# A nanobody against a cyanobacterial peptide exporter

The starting design is a 122-residue nanobody that sits mainly on loops of its target, an ABC-type bacteriocin/lantibiotic exporter from Cyanophyceae.

Target sequence: MHPAWAGAGGNWPAIDEVADARVVRQESEFSCAAACAEMLLQERGIDVTQAIIEQVTGVPIAPGMLASALNQFDPDTSGQWKGGFLDLPRATEWQVVEILNNTGLWAAVFWEVGARIGHMVIVEGLDRRGYILILDPWEGTRYRMKKEDFLQYWNLTGVYWSLG

Starting nanobody: QVQLVESGGGSVQPGESLRLSCQASGRNARLLSMAWYRQAPGKQRELVARIKLLGSTHYGDSAWGRFTISRDNTRNTVYLQMTSLNVEDTAVYYCNGMRAAEDNWMIFFEYWGRGTQVTVSS

Modelled complex:
Amino acid sequence: MHPAWAGAGGNWPAIDEVADARVVRQESEFSCAAACAEMLLQERGIDVTQAIIEQVTGVPIAPGMLASALNQFDPDTSGQWKGGFLDLPRATEWQVVEILNNTGLWAAVFWEVGARIGHMVIVEGLDRRGYILILDPWEGTRYRMKKEDFLQYWNLTGVYWSLG
Amino acid sequence: QVQLVESGGGSVQPGESLRLSCQASGRNARLLSMAWYRQAPGKQRELVARIKLLGSTHYGDSAWGRFTISRDNTRNTVYLQMTSLNVEDTAVYYCNGMRAAEDNWMIFFEYWGRGTQVTVSS
């Protein structure tokens, strides 16, 4: 059982949750997005801390604001970071997940009933059973989610790399 | 500013079927998630089924195998087809909806309908 995110309730099922020192732990209750941004940049070899990212974006951060900050720090001109709703017409939600998994690490925003503010996590792809691999900044943990549980809590928004 | 209006409730005998509808109206009535919850007297409100904008569904334990949720995005309407009803299904059924704020997709607005009574009795 996940601890409640500030106002979010955080009750999604996590499988085999373990602390992992390589997962960036959020520094405050509202820093999940900045910690996720730090992880996205680290995967690309860019060393920018969540504290520096928050100086640009504020707390809590909109997904679109996070994408703008990532583009400021990421020198790669072959594409850009995007944030918001995914507008892939005629795709099922799972097809969208599969497409995003092919972009590299991406960030998903979870929501549950009663929450005012979502919680951002990093999706690392799928394991061999098709479970979704999550890096969660709340306590700096790594875990898996079944497809059906992920689709229950994912709110169709996130941050991802888009080739130009 | 979004209003959810349920319809289709009523009294039926065990074994019969009902179809509930909930229409969202108002500004920004295109909801990311629509759901049915129910509350029987003396019990906590429980999820019956949820369907998201792109069609993914989740069913609560009480609905498994007997109920089907669907939505019509052109009409901003969600449906709950209930079959093989029994007395334990007697409850007020509430429509629920959620949208994200347009300028901050980490902030959410949640809406509830007033509910529609479903009564299953001989």

Every structure and outcome here is a computed prediction, not a laboratory measurement. Numbering runs sequentially along each chain rather than following an antibody scheme.

The nanobody's CDR3 loop lays Trp105 against target Pro63 and Phe85, Met106 against target Val109 and Gly118, and Phe108 against target Trp111 and Ile117. From CDR2, Lys52 forms a salt bridge with target Glu93, while CDR1 rests Leu32 on target Phe85. This design is the first incumbent, the best so far, on which variants are built. All substitutions are in the binder.

1. How does S33V/A101G/W105E affect the bound state? Its predicted stability is about the same. Binder Val33 gains contact with target Trp111, while position 101 still has no steady partner. Glu105 keeps the tryptophan's contacts with target Pro63 and Thr157 but loses Gly84, Phe85 and a backbone hydrogen bond to Asn155. Gain and loss may cancel, and the starting design stays.

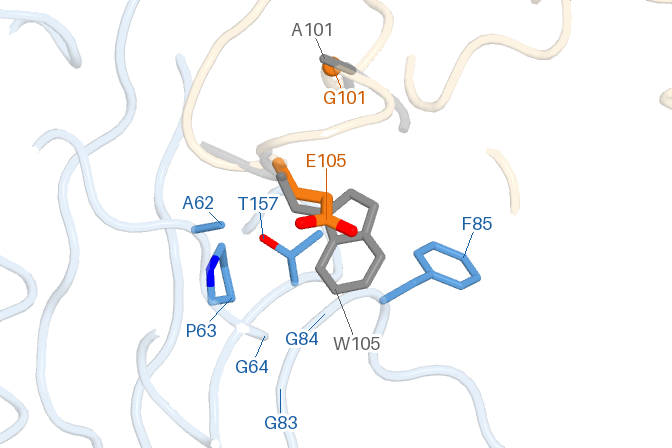
W105E and A101G near target Pro63, Phe85 and Thr157, with old side chains gray, new ones orange and target residues blue. Each close-up shows one of several predicted models, with close polar atoms joined by dashes; only those that persist from model to model count as bonds in the text.

2. Does R50Y/W105S weaken or strengthen the binder's grip? It weakens the modelled grip. Binder Arg50 only grazes target Trp111 and Val113, whereas Tyr50 hydrogen-bonds to the backbone of target Gln152. Ser105 holds on to target Asn155 and Thr157 but gives up Pro63, Gly84 and Phe85. Serine may be too short to cover that patch, though the tyrosine could share the blame.

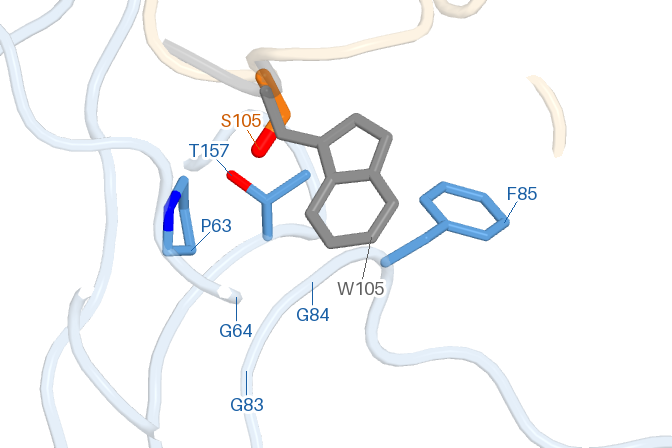
W105S beside target Pro63, Gly84, Phe85 and Thr157.

3. Does H58Q/M106Y improve binding? No, predicted binding is far worse. In the incumbent, His58 hydrogen-bonds to target Gln152, and Met106 nestles among target Pro63, Val109, Gly118 and Met120. The variant cannot be placed reliably, so its contacts are unknown. A rigid aromatic ring may fit poorly where flexible methionine lies.

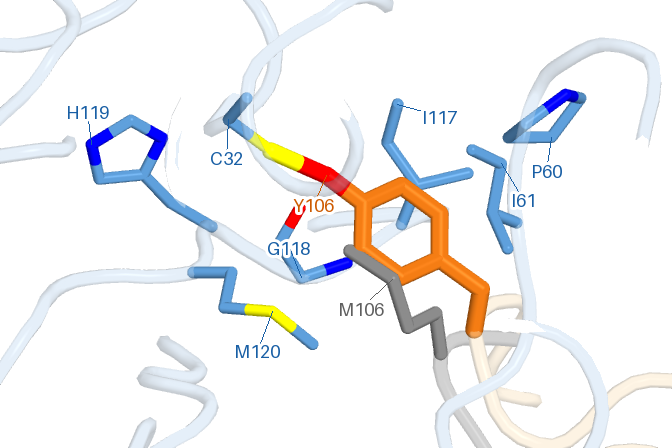
M106Y among target Cys32, Ile61, Gly118 and Met120.

4. What does L54H/M106A/F108E do to binding strength? Computed strength falls sharply, and no dependable binding position emerges. Three hydrophobic side chains go at once: Leu54 from target Glu93 and Leu156, Met106 from around target Val109, and Phe108 from target Trp111 and Ile117. Small or polar replacements plausibly sacrifice too much nonpolar packing.

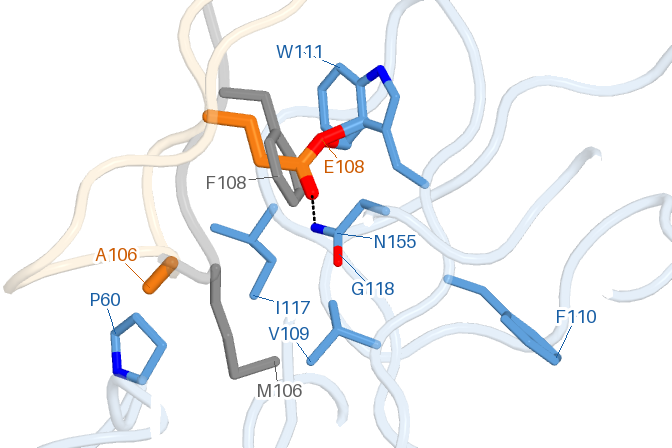
M106A and F108E near target Val109, Trp111 and Ile117.

5. Does K52Q/L53W retain less affinity than the incumbent? No, it is predicted to hold more, and it becomes the incumbent. Gln52 gives up the salt bridge to target Glu93 and hydrogen-bonds to the target backbone at Leu151 and Gln152, where lysine uses Leu151 and Trp154. While Leu53 only brushes target Leu156, Trp53 lies against target Phe85 and Leu156, hydrogen-bonds to Asp87 and engages Glu93 through its own backbone. Binder Leu54 also gains a backbone bond to that glutamate, and binder Arg30 reaches target Phe85. CDR2 seems to settle more closely, though neither substitution can take sole credit.

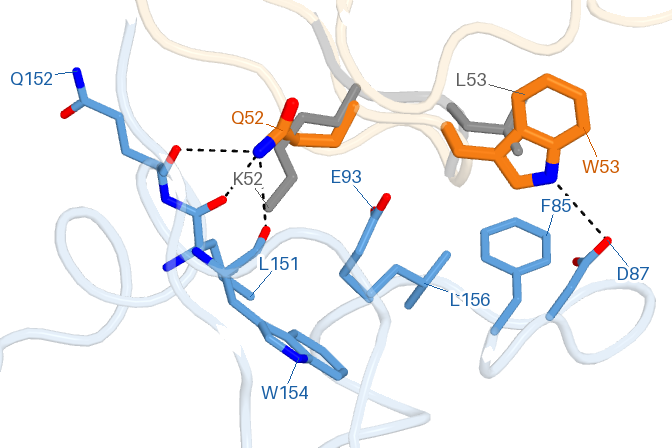
K52Q and L53W with target Phe85, Asp87, Glu93, Leu151 and Leu156.

6. Is L32N/R50Y/S56D an improvement or a regression? It is a large predicted regression, with no trustworthy arrangement of the complex. In the incumbent, Leu32 rests on target Phe85, Arg50 is marginal and Ser56 hydrogen-bonds to target Glu93. Aspartate could repel that glutamate, and asparagine may be a poorer partner for the phenylalanine ring.

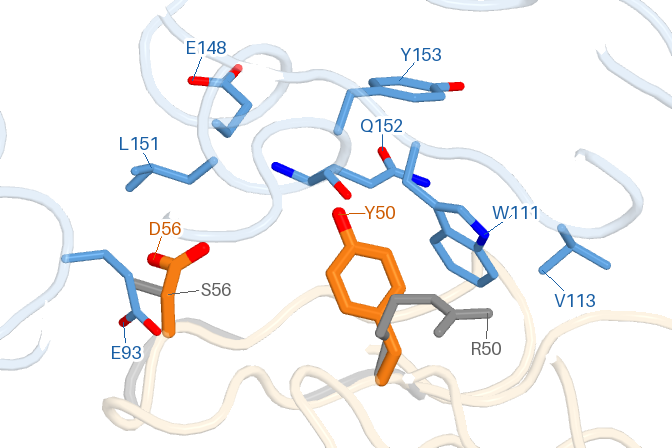
S56D and R50Y, laid onto the earlier design's pose, near target Glu93, Trp111 and Gln152.

7. How does the bound state respond to Q52Y/W53Y/I107Q? It is strongly destabilised in the prediction, and its geometry is too uncertain to read. Binder Ile107 hardly meets target Arg116, so suspicion falls on CDR2. Tyr52 may be too bulky to copy glutamine's bonds to the target backbone, and Tyr53 may not reproduce tryptophan's fit.

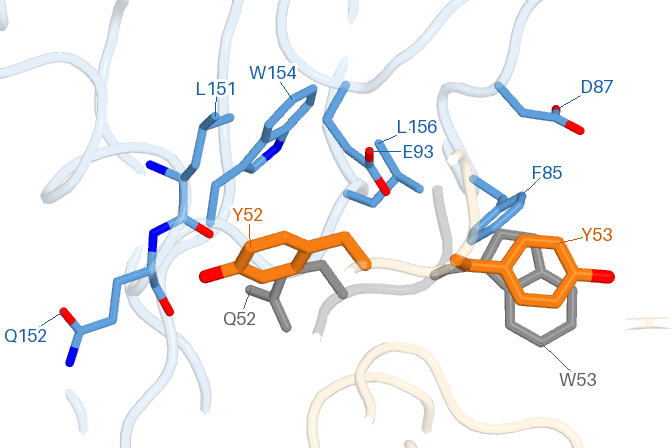
Q52Y and W53Y near target Phe85, Glu93, Leu151 and Gln152.

8. Does S56Y/D103L/E110Q tighten or loosen the grip? It is predicted to loosen it. Tyr56 reaches target Glu148 but loses serine's side-chain hydrogen bond to target Glu93. Gln110 keeps target Val113 while dropping Trp111 and a bond to the Gly114 backbone, and binder position 103 stays peripheral. Binder Trp105 also shifts off target Phe85 toward Val109 and Met120. The new contacts apparently do not repay those lost.

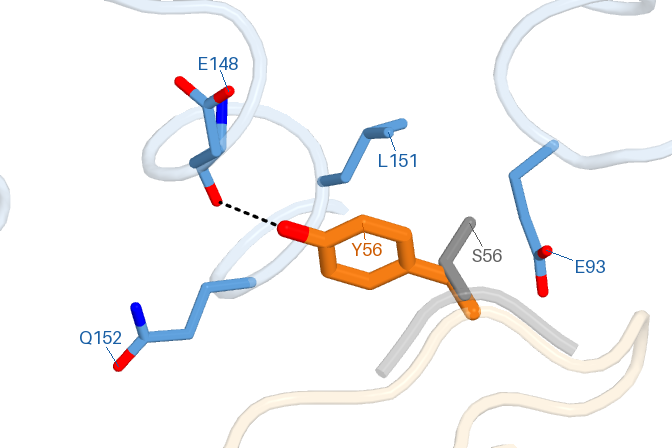
S56Y beside target Glu93, Glu148, Leu151 and Gln152.

9. Does R50V/S56H make for better binding? No, modelled binding is worse. Val50 loses arginine's faint contact with the target. His56 bonds to target Glu148 in place of serine's side-chain bond to Glu93, and binder Gly55 loses its backbone bond to Glu93 too. This suggests that a small hydroxyl suits the loop's hold on that glutamate.

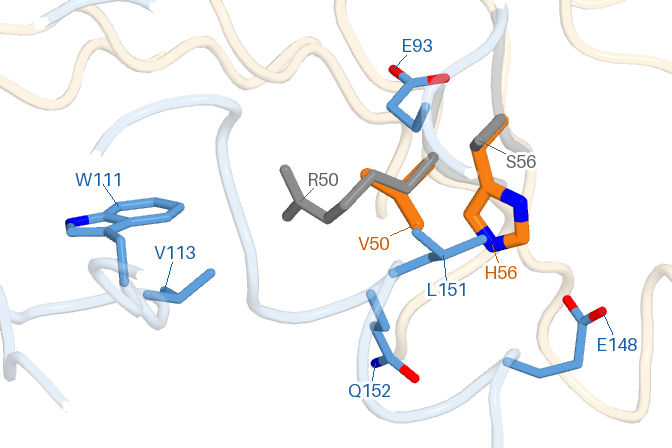
S56H and R50V with target Glu93, Trp111 and Glu148.

10. What is the impact of L32I/W53L/W105Q on binding strength? Predicted strength increases, making this the new incumbent. Ile32 keeps target Phe85 and adds Asn155. Position 53 returns to leucine, releasing target Phe85 and Asp87 but retaining Leu156 and the backbone bond to Glu93. Gln105 covers target Pro63, Phe85 and Thr157, as tryptophan does, and restores a backbone bond to Asn155. Binder Leu54 and Ala100 pick up target Asp87 and Phe85, respectively. Neither tryptophan appears necessary in this combination, perhaps because other residues take up their partners.

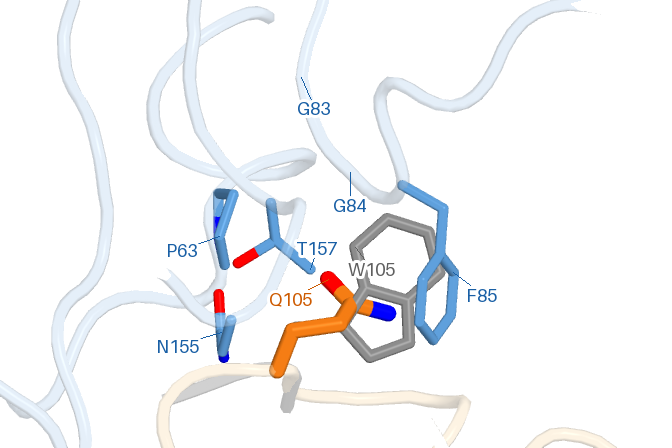
W105Q against target Pro63, Phe85, Asn155 and Thr157.

11. Does L54Y/F108L hold less affinity than the incumbent? No, expected affinity is about the same, and the incumbent stays. Tyr54 trades leucine's packing against target Ala91, Thr92 and Leu156 for a hydrogen bond to Asp87. Leu108 loses target Asn155 but keeps Trp111, Ile117 and the backbone bond to Arg116, and adds Ala115. An aliphatic side chain seems able to stand in for the ring.

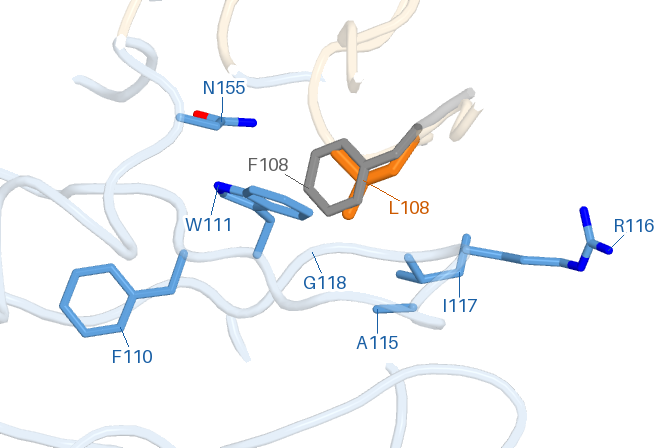
F108L among target Trp111, Ala115, Arg116 and Ile117.

12. Is N104F/M106W a step forward or back for binding? It is predicted to be a long step back. Phe104 has only a trace of asparagine's contact with target Ala62. Trp106 keeps the backbone bond to target Gly118 but leaves Val109 and His119 for Cys32, Pro60 and Ile61. Next door, binder Gln105 loses target Phe85, Asn155 and Thr157, suggesting that the added bulk displaces the loop.

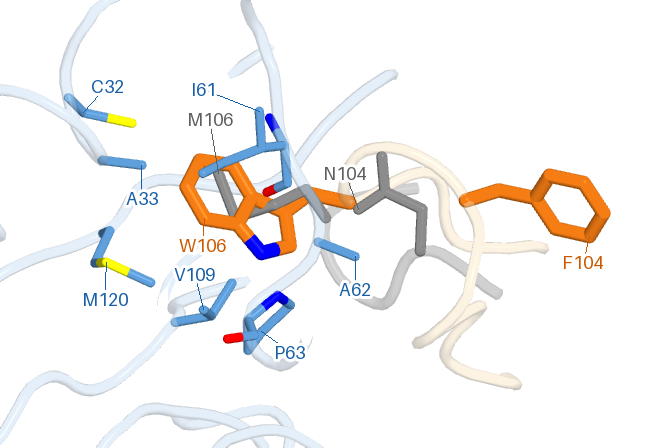
M106W and N104F near target Cys32, Ile61, Ala62 and Val109.

13. What does N96D/E102A/E110Q do to the bound state? Its computed stability is essentially unaltered, so the incumbent remains. Binder position 96 still only skims target Val113, and position 102 has no steady partner either way. Gln110 preserves glutamate's contact with target Val113 and its bond to the Gly114 backbone, so the negative charge appears dispensable here.

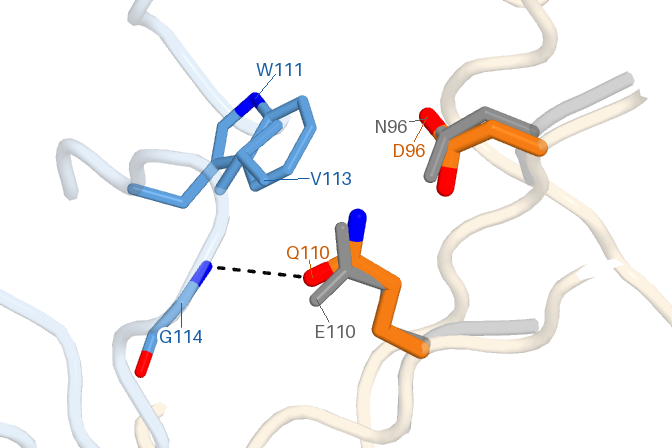
E110Q and N96D beside target Trp111, Val113 and Gly114.

14. Does S56F/N104W/F108L strengthen or weaken the grip? It weakens the predicted grip. Trp104 keeps target Ala62 and adds Met65, while Leu108 again holds target Trp111 and Ile117. Phe56 lies against target Glu148, Leu151 and Gln152 but has no hydroxyl to offer Glu93. That missing bond is a plausible cause, since F108L is tolerated in variant 11, although Trp104 may also contribute.

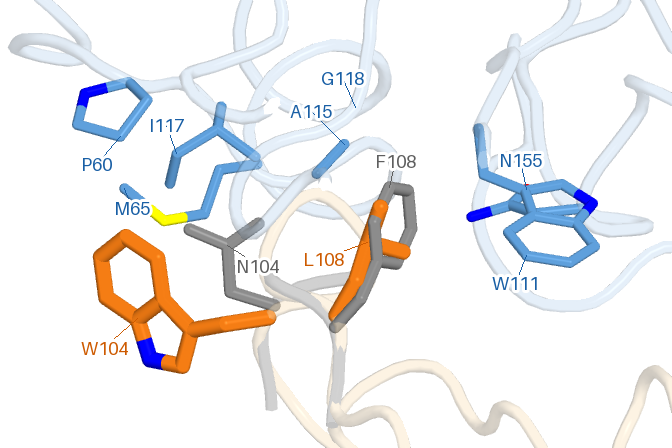
F108L and N104W with target Met65, Trp111 and Ile117.

15. Does Q52A/Q105P improve binding? No, computed binding is much worse. Ala52 touches target Glu93 but cannot make glutamine's bond to the Leu151 backbone. Binder Ser33 and Ser56 also lose target Trp111 and Leu151, respectively. Pro105 keeps all of glutamine's contacts, which points toward position 52, though proline could also strain CDR3.

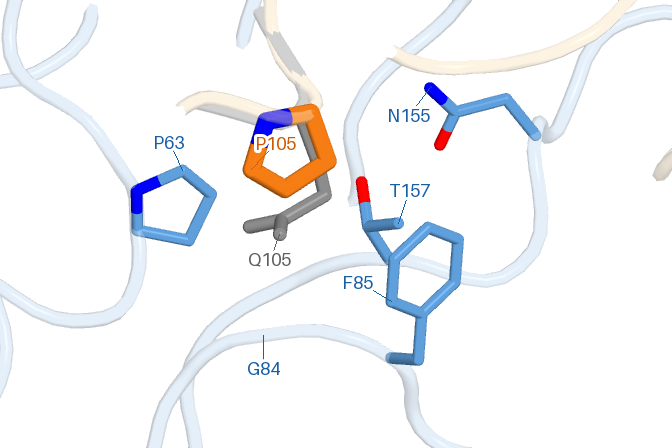
Q105P near target Pro63, Phe85, Asn155 and Thr157.

16. Does Q52N/N96T/D103L retain less affinity than the incumbent? Yes, it is predicted to retain far less. Binder positions 96 and 103 have little contact before or after. Asn52 still bonds to the backbone of target Leu151, but binder Leu53 and Gly55 lose their backbone bonds to target Glu93, and binder Ser33 leaves target Trp111. The shorter amide may keep its bond only by pulling CDR2 out of position.

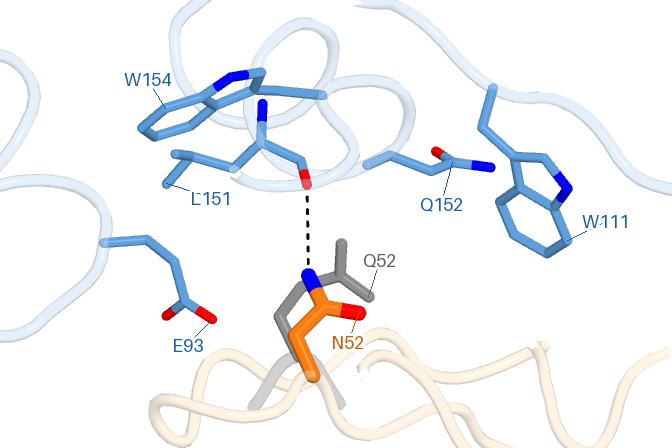
Q52N among target Glu93, Trp111, Leu151 and Trp154.

The best design is variant 10, which differs from the start by L32I/K52Q/W105Q. It is predicted to bind far better than the starting nanobody, and its interface is modelled with confidence.

Final nanobody: QVQLVESGGGSVQPGESLRLSCQASGRNARLISMAWYRQAPGKQRELVARIQLLGSTHYGDSAWGRFTISRDNTRNTVYLQMTSLNVEDTAVYYCNGMRAAEDNQMIFFEYWGRGTQVTVSS

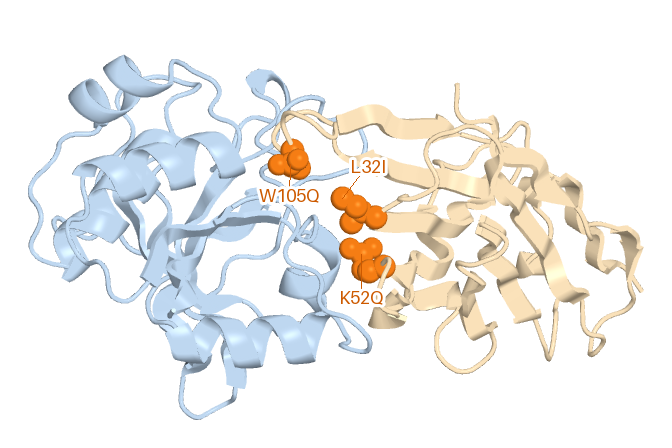
The final complex, with the target pale blue, the binder pale orange and side chains that differ from the start as orange spheres.

In CDR2, the predictions favor a loop that holds target Glu93 through the backbone of binder residues 53 to 56, helped by the small hydroxyl of Ser56. Glutamine at binder position 52 seems to have the length to reach the backbone of target Leu151 without disturbing that arrangement, while leucines at 53 and 54 cover target Leu156.

In CDR3, they favor flexible methionine at 106 and a hydrophobic residue at 108, with backbone bonds to target Gly118 and Arg116. Around target Phe85, the preferred combination pairs binder Ile32 with Gln105, which also spans target Pro63 and Thr157.

Because every variant combines substitutions, these preferences are inferences. With that caution, the predictions argue against shorter or aromatic residues at binder position 52, rings or a negative charge at 56, serine at 105, and alanine or a large aromatic at 106.